# Reading a nanobody interface with a YtxH domain protein

The target is a YtxH domain-containing protein from a Blastocatellia bacterium, and the sequence used here may be just one domain of it. The site is mostly helical, centred on an acidic stretch with other charged and nonpolar side chains around it.

Target sequence: MCAALTDVTAIDLLKFVSGGLVGSFIGSYLAHRFTLHRDRDGRLRNFRGFLEEWRAIVEQTNTDDIPTQYFEHVRSFRREAERVRGDFRDRSEFSRLVIAIGHMTPEAIRAPGKPSRDILAESIDSFLQFVRNA

The binder is a nanobody of 117 residues, numbered sequentially along its chain rather than by an antibody scheme.

Starting nanobody: DVQLVESGGGVVQPGGSLRLSCVASGYDSDLRPKGWYRQAPGKEREKVAHIYSSGSTSYADSAKGRFTISRDESKNTVYLQMNSLRPEDTAAYYCRALDLRALEFYWGQGTLVTVSS

Modelled complex:
Amino acid sequence: MCAALTDVTAIDLLKFVSGGLVGSFIGSYLAHRFTLHRDRDGRLRNFRGFLEEWRAIVEQTNTDDIPTQYFEHVRSFRREAERVRGDFRDRSEFSRLVIAIGHMTPEAIRAPGKPSRDILAESIDSFLQFVRNA
Amino acid sequence: DVQLVESGGGVVQPGGSLRLSCVASGYDSDLRPKGWYRQAPGKEREKVAHIYSSGSTSYADSAKGRFTISRDESKNTVYLQMNSLRPEDTAAYYCRALDLRALEFYWGQGTLVTVSS
């Protein structure tokens, strides 16, 4: 459960001022803000977890034993990114990062020249930083 | 204009140490030094070390335990501390930097390391 200060305050304030017209407006506003913030936090947390899991797979995988989870992340990345697109103010930077990772082929982890693996790792790290600053 | 400037190469005896530096300079630079490769005469360029934006590191097997990559973000500089040097570490060492905008790698001009008795 996300225990933001706003969340605790909204619940306590609703209880404290319930029963008045002013209390109803304040309570409704704070409850609405709490729900929007909680839902966004949940979506961003899930996307961050998706990226972090993928990053760990990329870091620990050798070219001879690529886990199924790597290919699952490749296949689902655009869908997972789309679920959070609306949560970011800088839509052009979001799109740039999605495109950068999306250009990675499923075989990026195997590339003998190694630039594809390191670029994938750096692209995921860049996206993780972008998510954290949201 | 943005430049990658490597330094710290030289001639050392076996068992010696060197510290390589790579700085990216220039206004509004998106270039971030990230790692080191090396190329011995007649051989292909090979990875030595990389430090990711996350802070995690990756080393070639030949470097593990002897070399340490680190960075100073305030100076846009990456370092390679090379200890217990061996003759087989003799090579040109190249800085590799990431262009954050293009998400592509950029190479420095290299610094020569010679390990000989």

Every structure and binding effect here comes from computation, not from measurement. Each round makes one swap in the template, the best design so far, and is compared with it.

## CDR2 and CDR3 around target E122

Round 1: what does Y52R do in CDR2? The binder's Y52 rests against target R55, D118, A121 and E122, and hydrogen-bonds to D118.

Result: The design ranks far worse and yields no reliable bound structure. Arginine might seem a natural partner for the acidic residues, but it probably cannot reproduce tyrosine's fit, and it brings a positive charge near target R55.

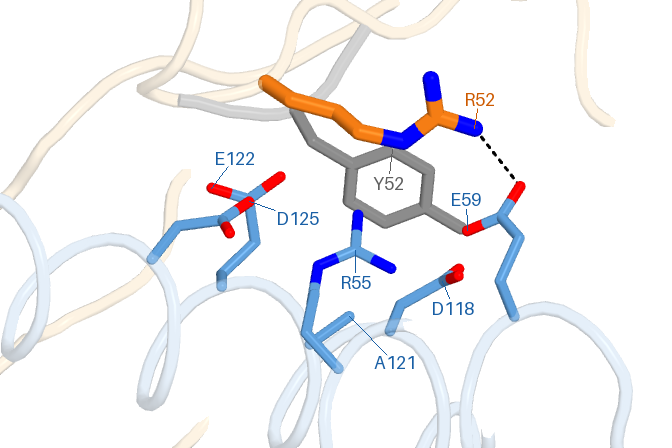
Y52R, with the old side chain in gray, the new one in orange, and target residues including R55, D118 and E122 in blue. The close-ups each come from a single predicted structure, whose polar contacts are dashed; the text goes by what most predictions agree on, which may be fewer bonds.

Round 2: how does L98H fare in CDR3? The binder's leucine lies against target E122.

Result: The predicted effect is strongly negative, and the nanobody cannot be placed with confidence. A rigid, polar ring may be a poor match for the space leucine fills.

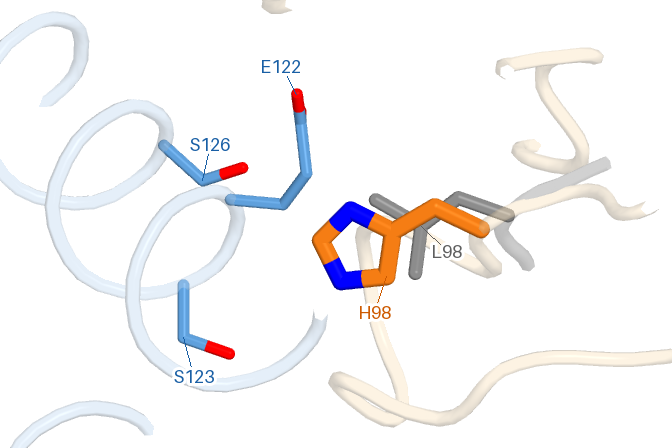
L98H beside target E122, S123 and S126.

Round 3: what about S53H in CDR2? The binder's S53 hydrogen-bonds to target E122 through both backbone and side chain, and touches D125.

Result: Histidine comes out behind in the prediction. There is no dependable model to inspect, though its ring may be awkward to accommodate so close to the helix.

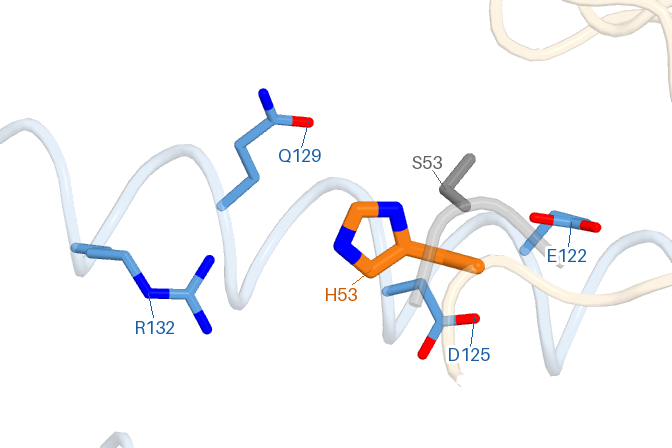
S53H with target E122, D125, Q129 and R132.

## Along the CDR3 loop

Round 4: what happens with L100E? The binder's L100 reaches the target only through a backbone hydrogen bond to target R96.

Result: The ranking is essentially unchanged, so the template keeps leucine. Glutamate makes the same backbone bond, which suggests that the side chain matters little here.

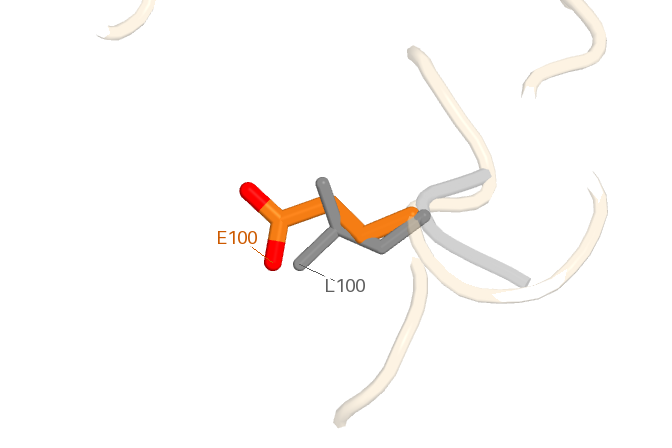
L100E, with no target residue near enough to be drawn.

Round 5: and R101Q, next door? The binder's R101 also forms a backbone hydrogen bond to target R96.

Result: The prediction comes out about level, and arginine stays. Glutamine preserves the bond and adds some packing against target R96, to no evident benefit. The main chain seems to do the work at this bend.

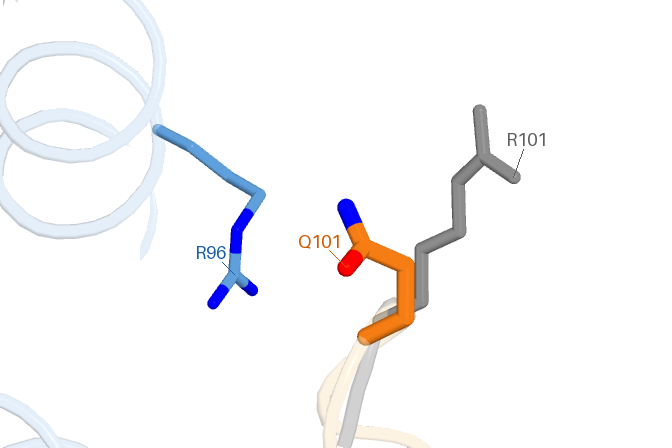
R101Q next to target R96.

Round 6: how does L98I compare? This swap rearranges the atoms of the binder leucine that sits against target E122.

Result: The design ranks worse, with no trustworthy binding arrangement. Isoleucine is just as large and nonpolar as leucine, so shape is the likely cause: it branches right beside the backbone.

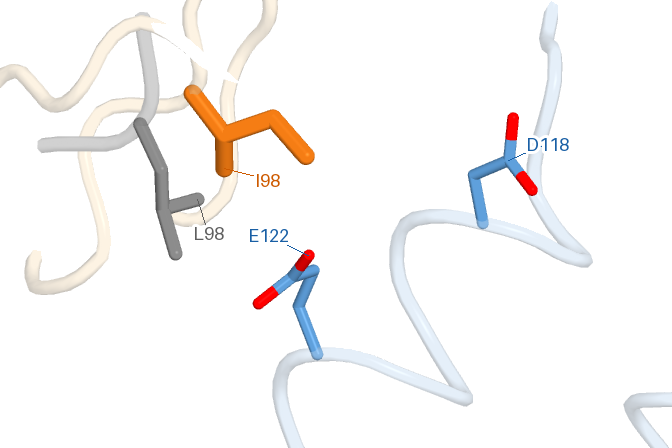
L98I near target D118 and E122.

## The loops facing the target helices

Round 7: what does S53L bring? The binder's serine still has its hydrogen bonds to target E122 and its contact with D125.

Result: The modelled interface improves, and S53L enters the template. Leucine keeps the backbone bond to E122 and lies across target D125, S126 and Q129. That broader coverage apparently outweighs the loss of the serine's side-chain bond and of binder H50's packing on E122. Even a polar helix surface offers carbon atoms for a nonpolar side chain to rest on.

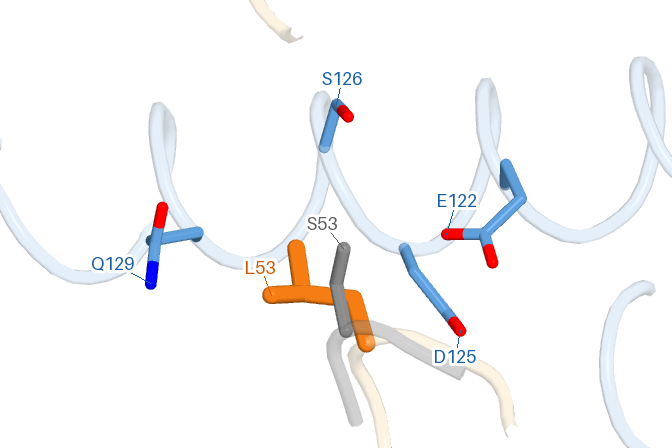
S53L with target E122, D125, S126 and Q129.

Round 8: what is the effect of L103P in CDR3? In this template, the binder's L103 only grazes target R96, L97, A100, I119, S123 and S126.

Result: The predicted effect is neutral, and leucine remains. Proline settles against target A100 and I119. The loop evidently tolerates its constrained backbone, but this compact contact may be too small to make a difference.

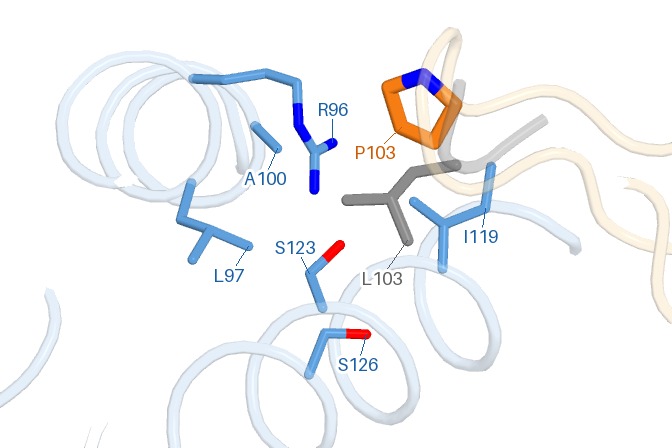
L103P among target residues including L97, A100, I119 and S123.

Round 9: what follows from R96E? This is the binder's own R96, at the base of CDR3, which forms a salt bridge with target D118.

Result: The swap is computed to be highly unfavorable, and no convincing complex emerges. Reversing the charge probably turns attraction to D118 into repulsion.

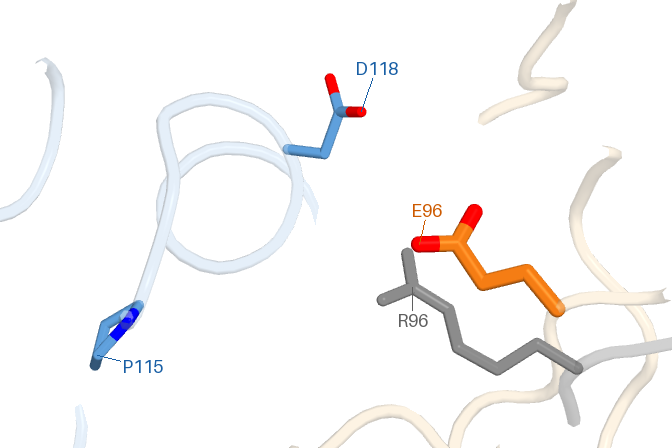
The binder's R96E near target P115 and D118.

Round 10: how does L53F fare? The binder's L53 spans target D125, S126 and Q129, with its backbone bonded to E122.

Result: Phenylalanine falls far behind in the prediction, leaving the binding geometry uncertain. Both rings tried here do worse than the residue they replace, suggesting room for a flexible aliphatic group but not for a flat, rigid one.

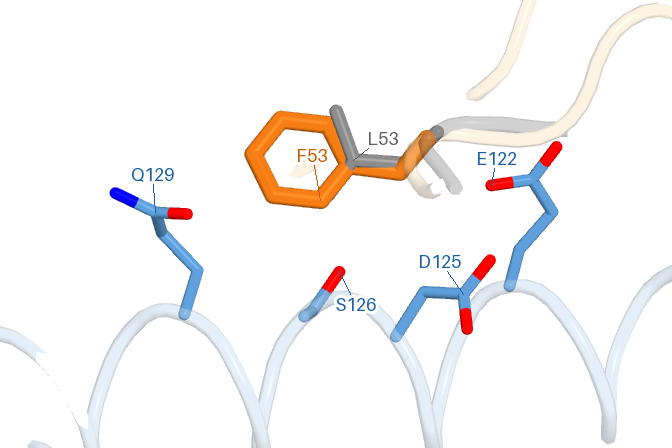
L53F with target E122, D125, S126 and Q129.

## The aromatic side of CDR2

Round 11: what does H50Y change? The binder's H50 now touches target D118 and hydrogen-bonds to E122.

Result: The design ranks better, and Y50 is carried forward. Tyrosine both hydrogen-bonds to E122 and packs against it, while binder F105 gains contact with target P115. In exchange, binder K34 stops packing on E122 and binder R96 loses its salt bridge to D118.

The longer side chain may seat the nanobody more favorably overall. That the salt bridge can go also hints that R96E suffers from the added negative charge, beyond any lost bond.

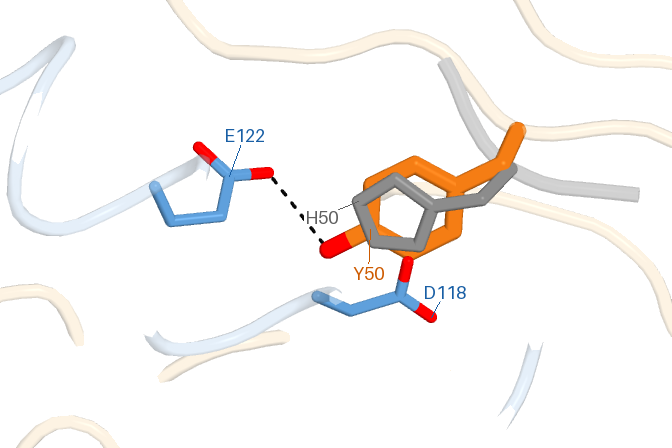
H50Y beside target D118 and E122.

Round 12: what about Y52F, which removes just a hydroxyl? The binder's Y52 hydrogen-bonds to target D118 and lies against D118, A121 and E122.

Result: The modelled interface deteriorates sharply, with no reliable placement of the nanobody. Because the ring is retained, the hydroxyl's bond to D118 is the likely missing piece. Together with Y52R, this suggests that the position needs both a ring and a precisely placed donor.

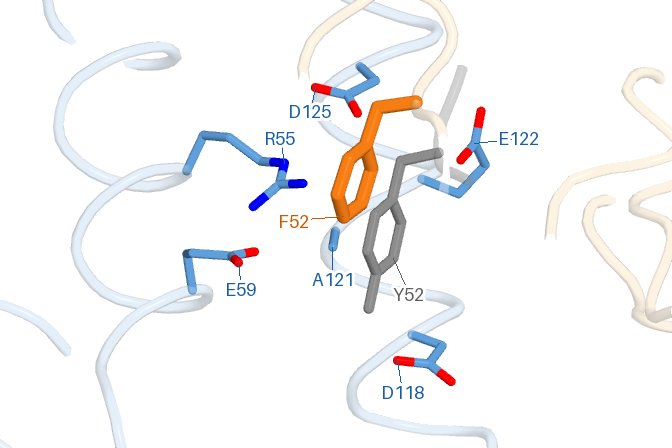
Y52F with target residues including R55, D118, A121 and E122.

## Between the target helices and around D125

Round 13: what happens with L103F? In the current template, the binder's L103 rests on target A100 and I119.

Result: Phenylalanine comes out ahead in the prediction and joins the template. It contacts target L97 and A100 on one helix and E122, S123 and S126 on the other, although binder S54 gives up some packing on D125. The broad ring probably fills the space between the helices more fully than leucine or proline.

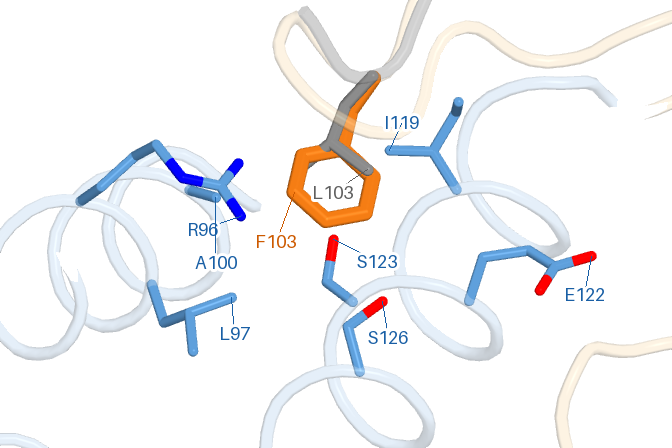
L103F among target residues including L97, A100, E122, S123 and S126.

Round 14: how does S54L play out in CDR2? The binder's S54 hydrogen-bonds to target D125 through its backbone and its side chain.

Result: The predicted effect is strongly negative, and no credible bound model is found. Leucine removes the hydroxyl and adds bulk beside a carboxylate, and either change could be responsible.

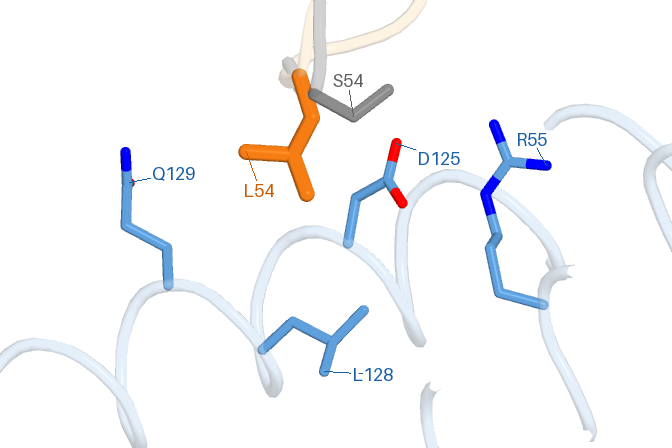
S54L near target R55, D125, L128 and Q129.

Round 15: what does L98M do in CDR3? The binder's L98 still leans on target E122.

Result: The ranking hardly moves, so L98 is retained. Methionine keeps the E122 contact and also reaches target I119. Like leucine, it is flexible, nonpolar and unbranched next to the backbone, which may explain why it is tolerated where histidine and isoleucine are not.

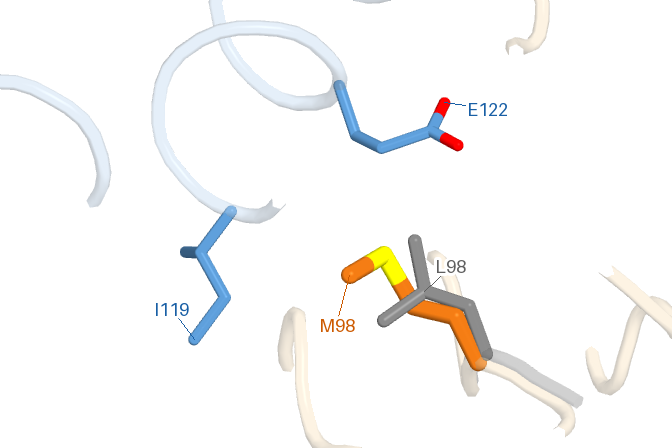
L98M with target I119 and E122.

Round 16: what comes of S54T? It adds a methyl group to the binder serine whose backbone and side chain bond to target D125.

Result: The design ranks far worse. Threonine touches D125 but makes neither hydrogen bond, and binder S56 loses its bond to target R55. The methyl probably pushes this turn out of position, so having a hydroxyl is not enough.

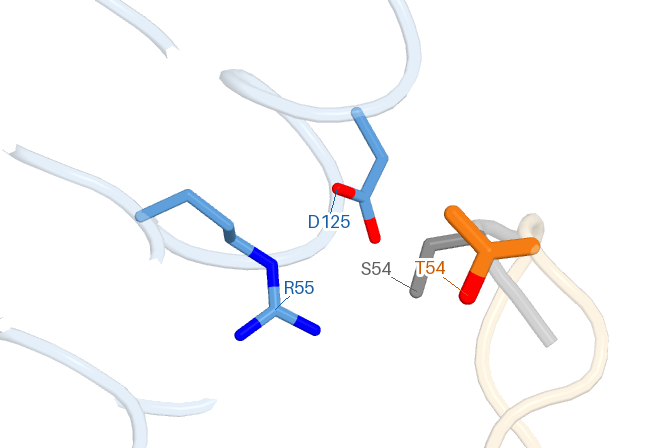
S54T beside target R55 and D125.

Round 17: and S54H? Here a ring capable of hydrogen bonding replaces the binder serine paired with target D125.

Result: Histidine is computed to be very unfavorable. It keeps backbone and side-chain bonds to D125, packs against it and adds a bond to target R55, while binder S56 again loses its own bond to R55. The contacts alone do not explain so large a drop. All the replacements tried here are bigger than serine, which points to crowding of the turn.

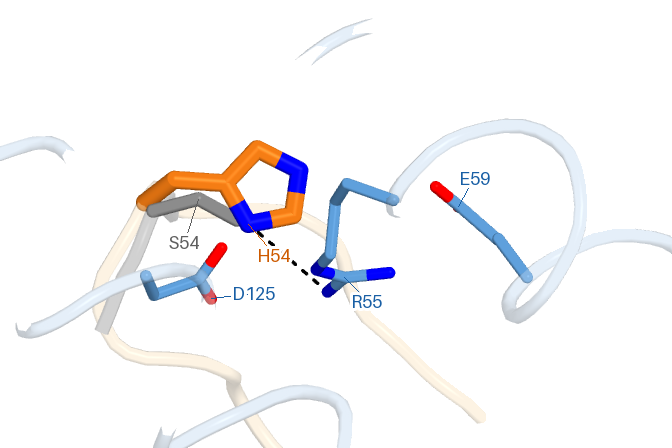
S54H with target R55, E59 and D125.

## The whole interface

The best design carries S53L, H50Y and L103F. It ranks far better than the starting nanobody, and its predicted interface is moderately confident.

Final nanobody: DVQLVESGGGVVQPGGSLRLSCVASGYDSDLRPKGWYRQAPGKEREKVAYIYLSGSTSYADSAKGRFTISRDESKNTVYLQMNSLRPEDTAAYYCRALDLRAFEFYWGQGTLVTVSS

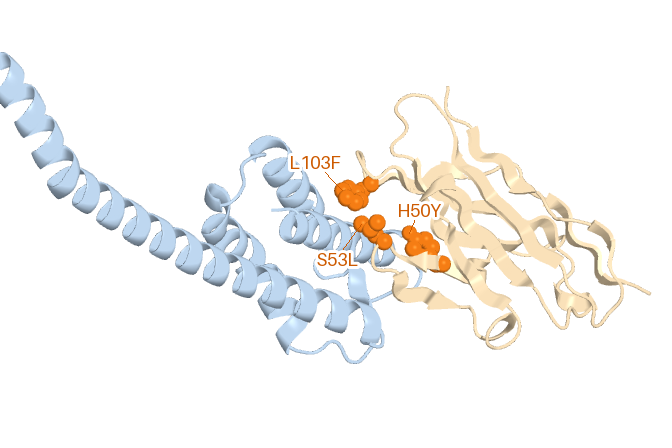
The final complex, with the target in pale blue, the binder in pale orange and the side chains that differ from the start as orange spheres.

## What this target wants from a binder

The predictions favor a binder built around target D118, E122 and D125. Tyrosines at binder positions 50 and 52 combine packing with hydrogen bonds to E122 and D118, respectively. A small serine at binder 54 holds D125, with binder S56 bonding to target R55 nearby. Binder K34 and framework K47 supply salt bridges to E122 and D118, though neither lysine is tested by a swap.

Around that polar core, the models favor nonpolar side chains of particular shapes: leucine at binder 53 along the helix, leucine or methionine at 98, and phenylalanine at 103 between the helices. The untested binder F105 covers target P115, D118 and I119. Binder positions 100 and 101 bond to target R96 through their backbones and appear more permissive, although R101 also pairs with target E93 in the final model.

On the binder, the predictions argue against replacing Y52, enlarging S54, putting a ring at 53, using histidine or isoleucine at 98, or placing a negative charge at 96 near target D118.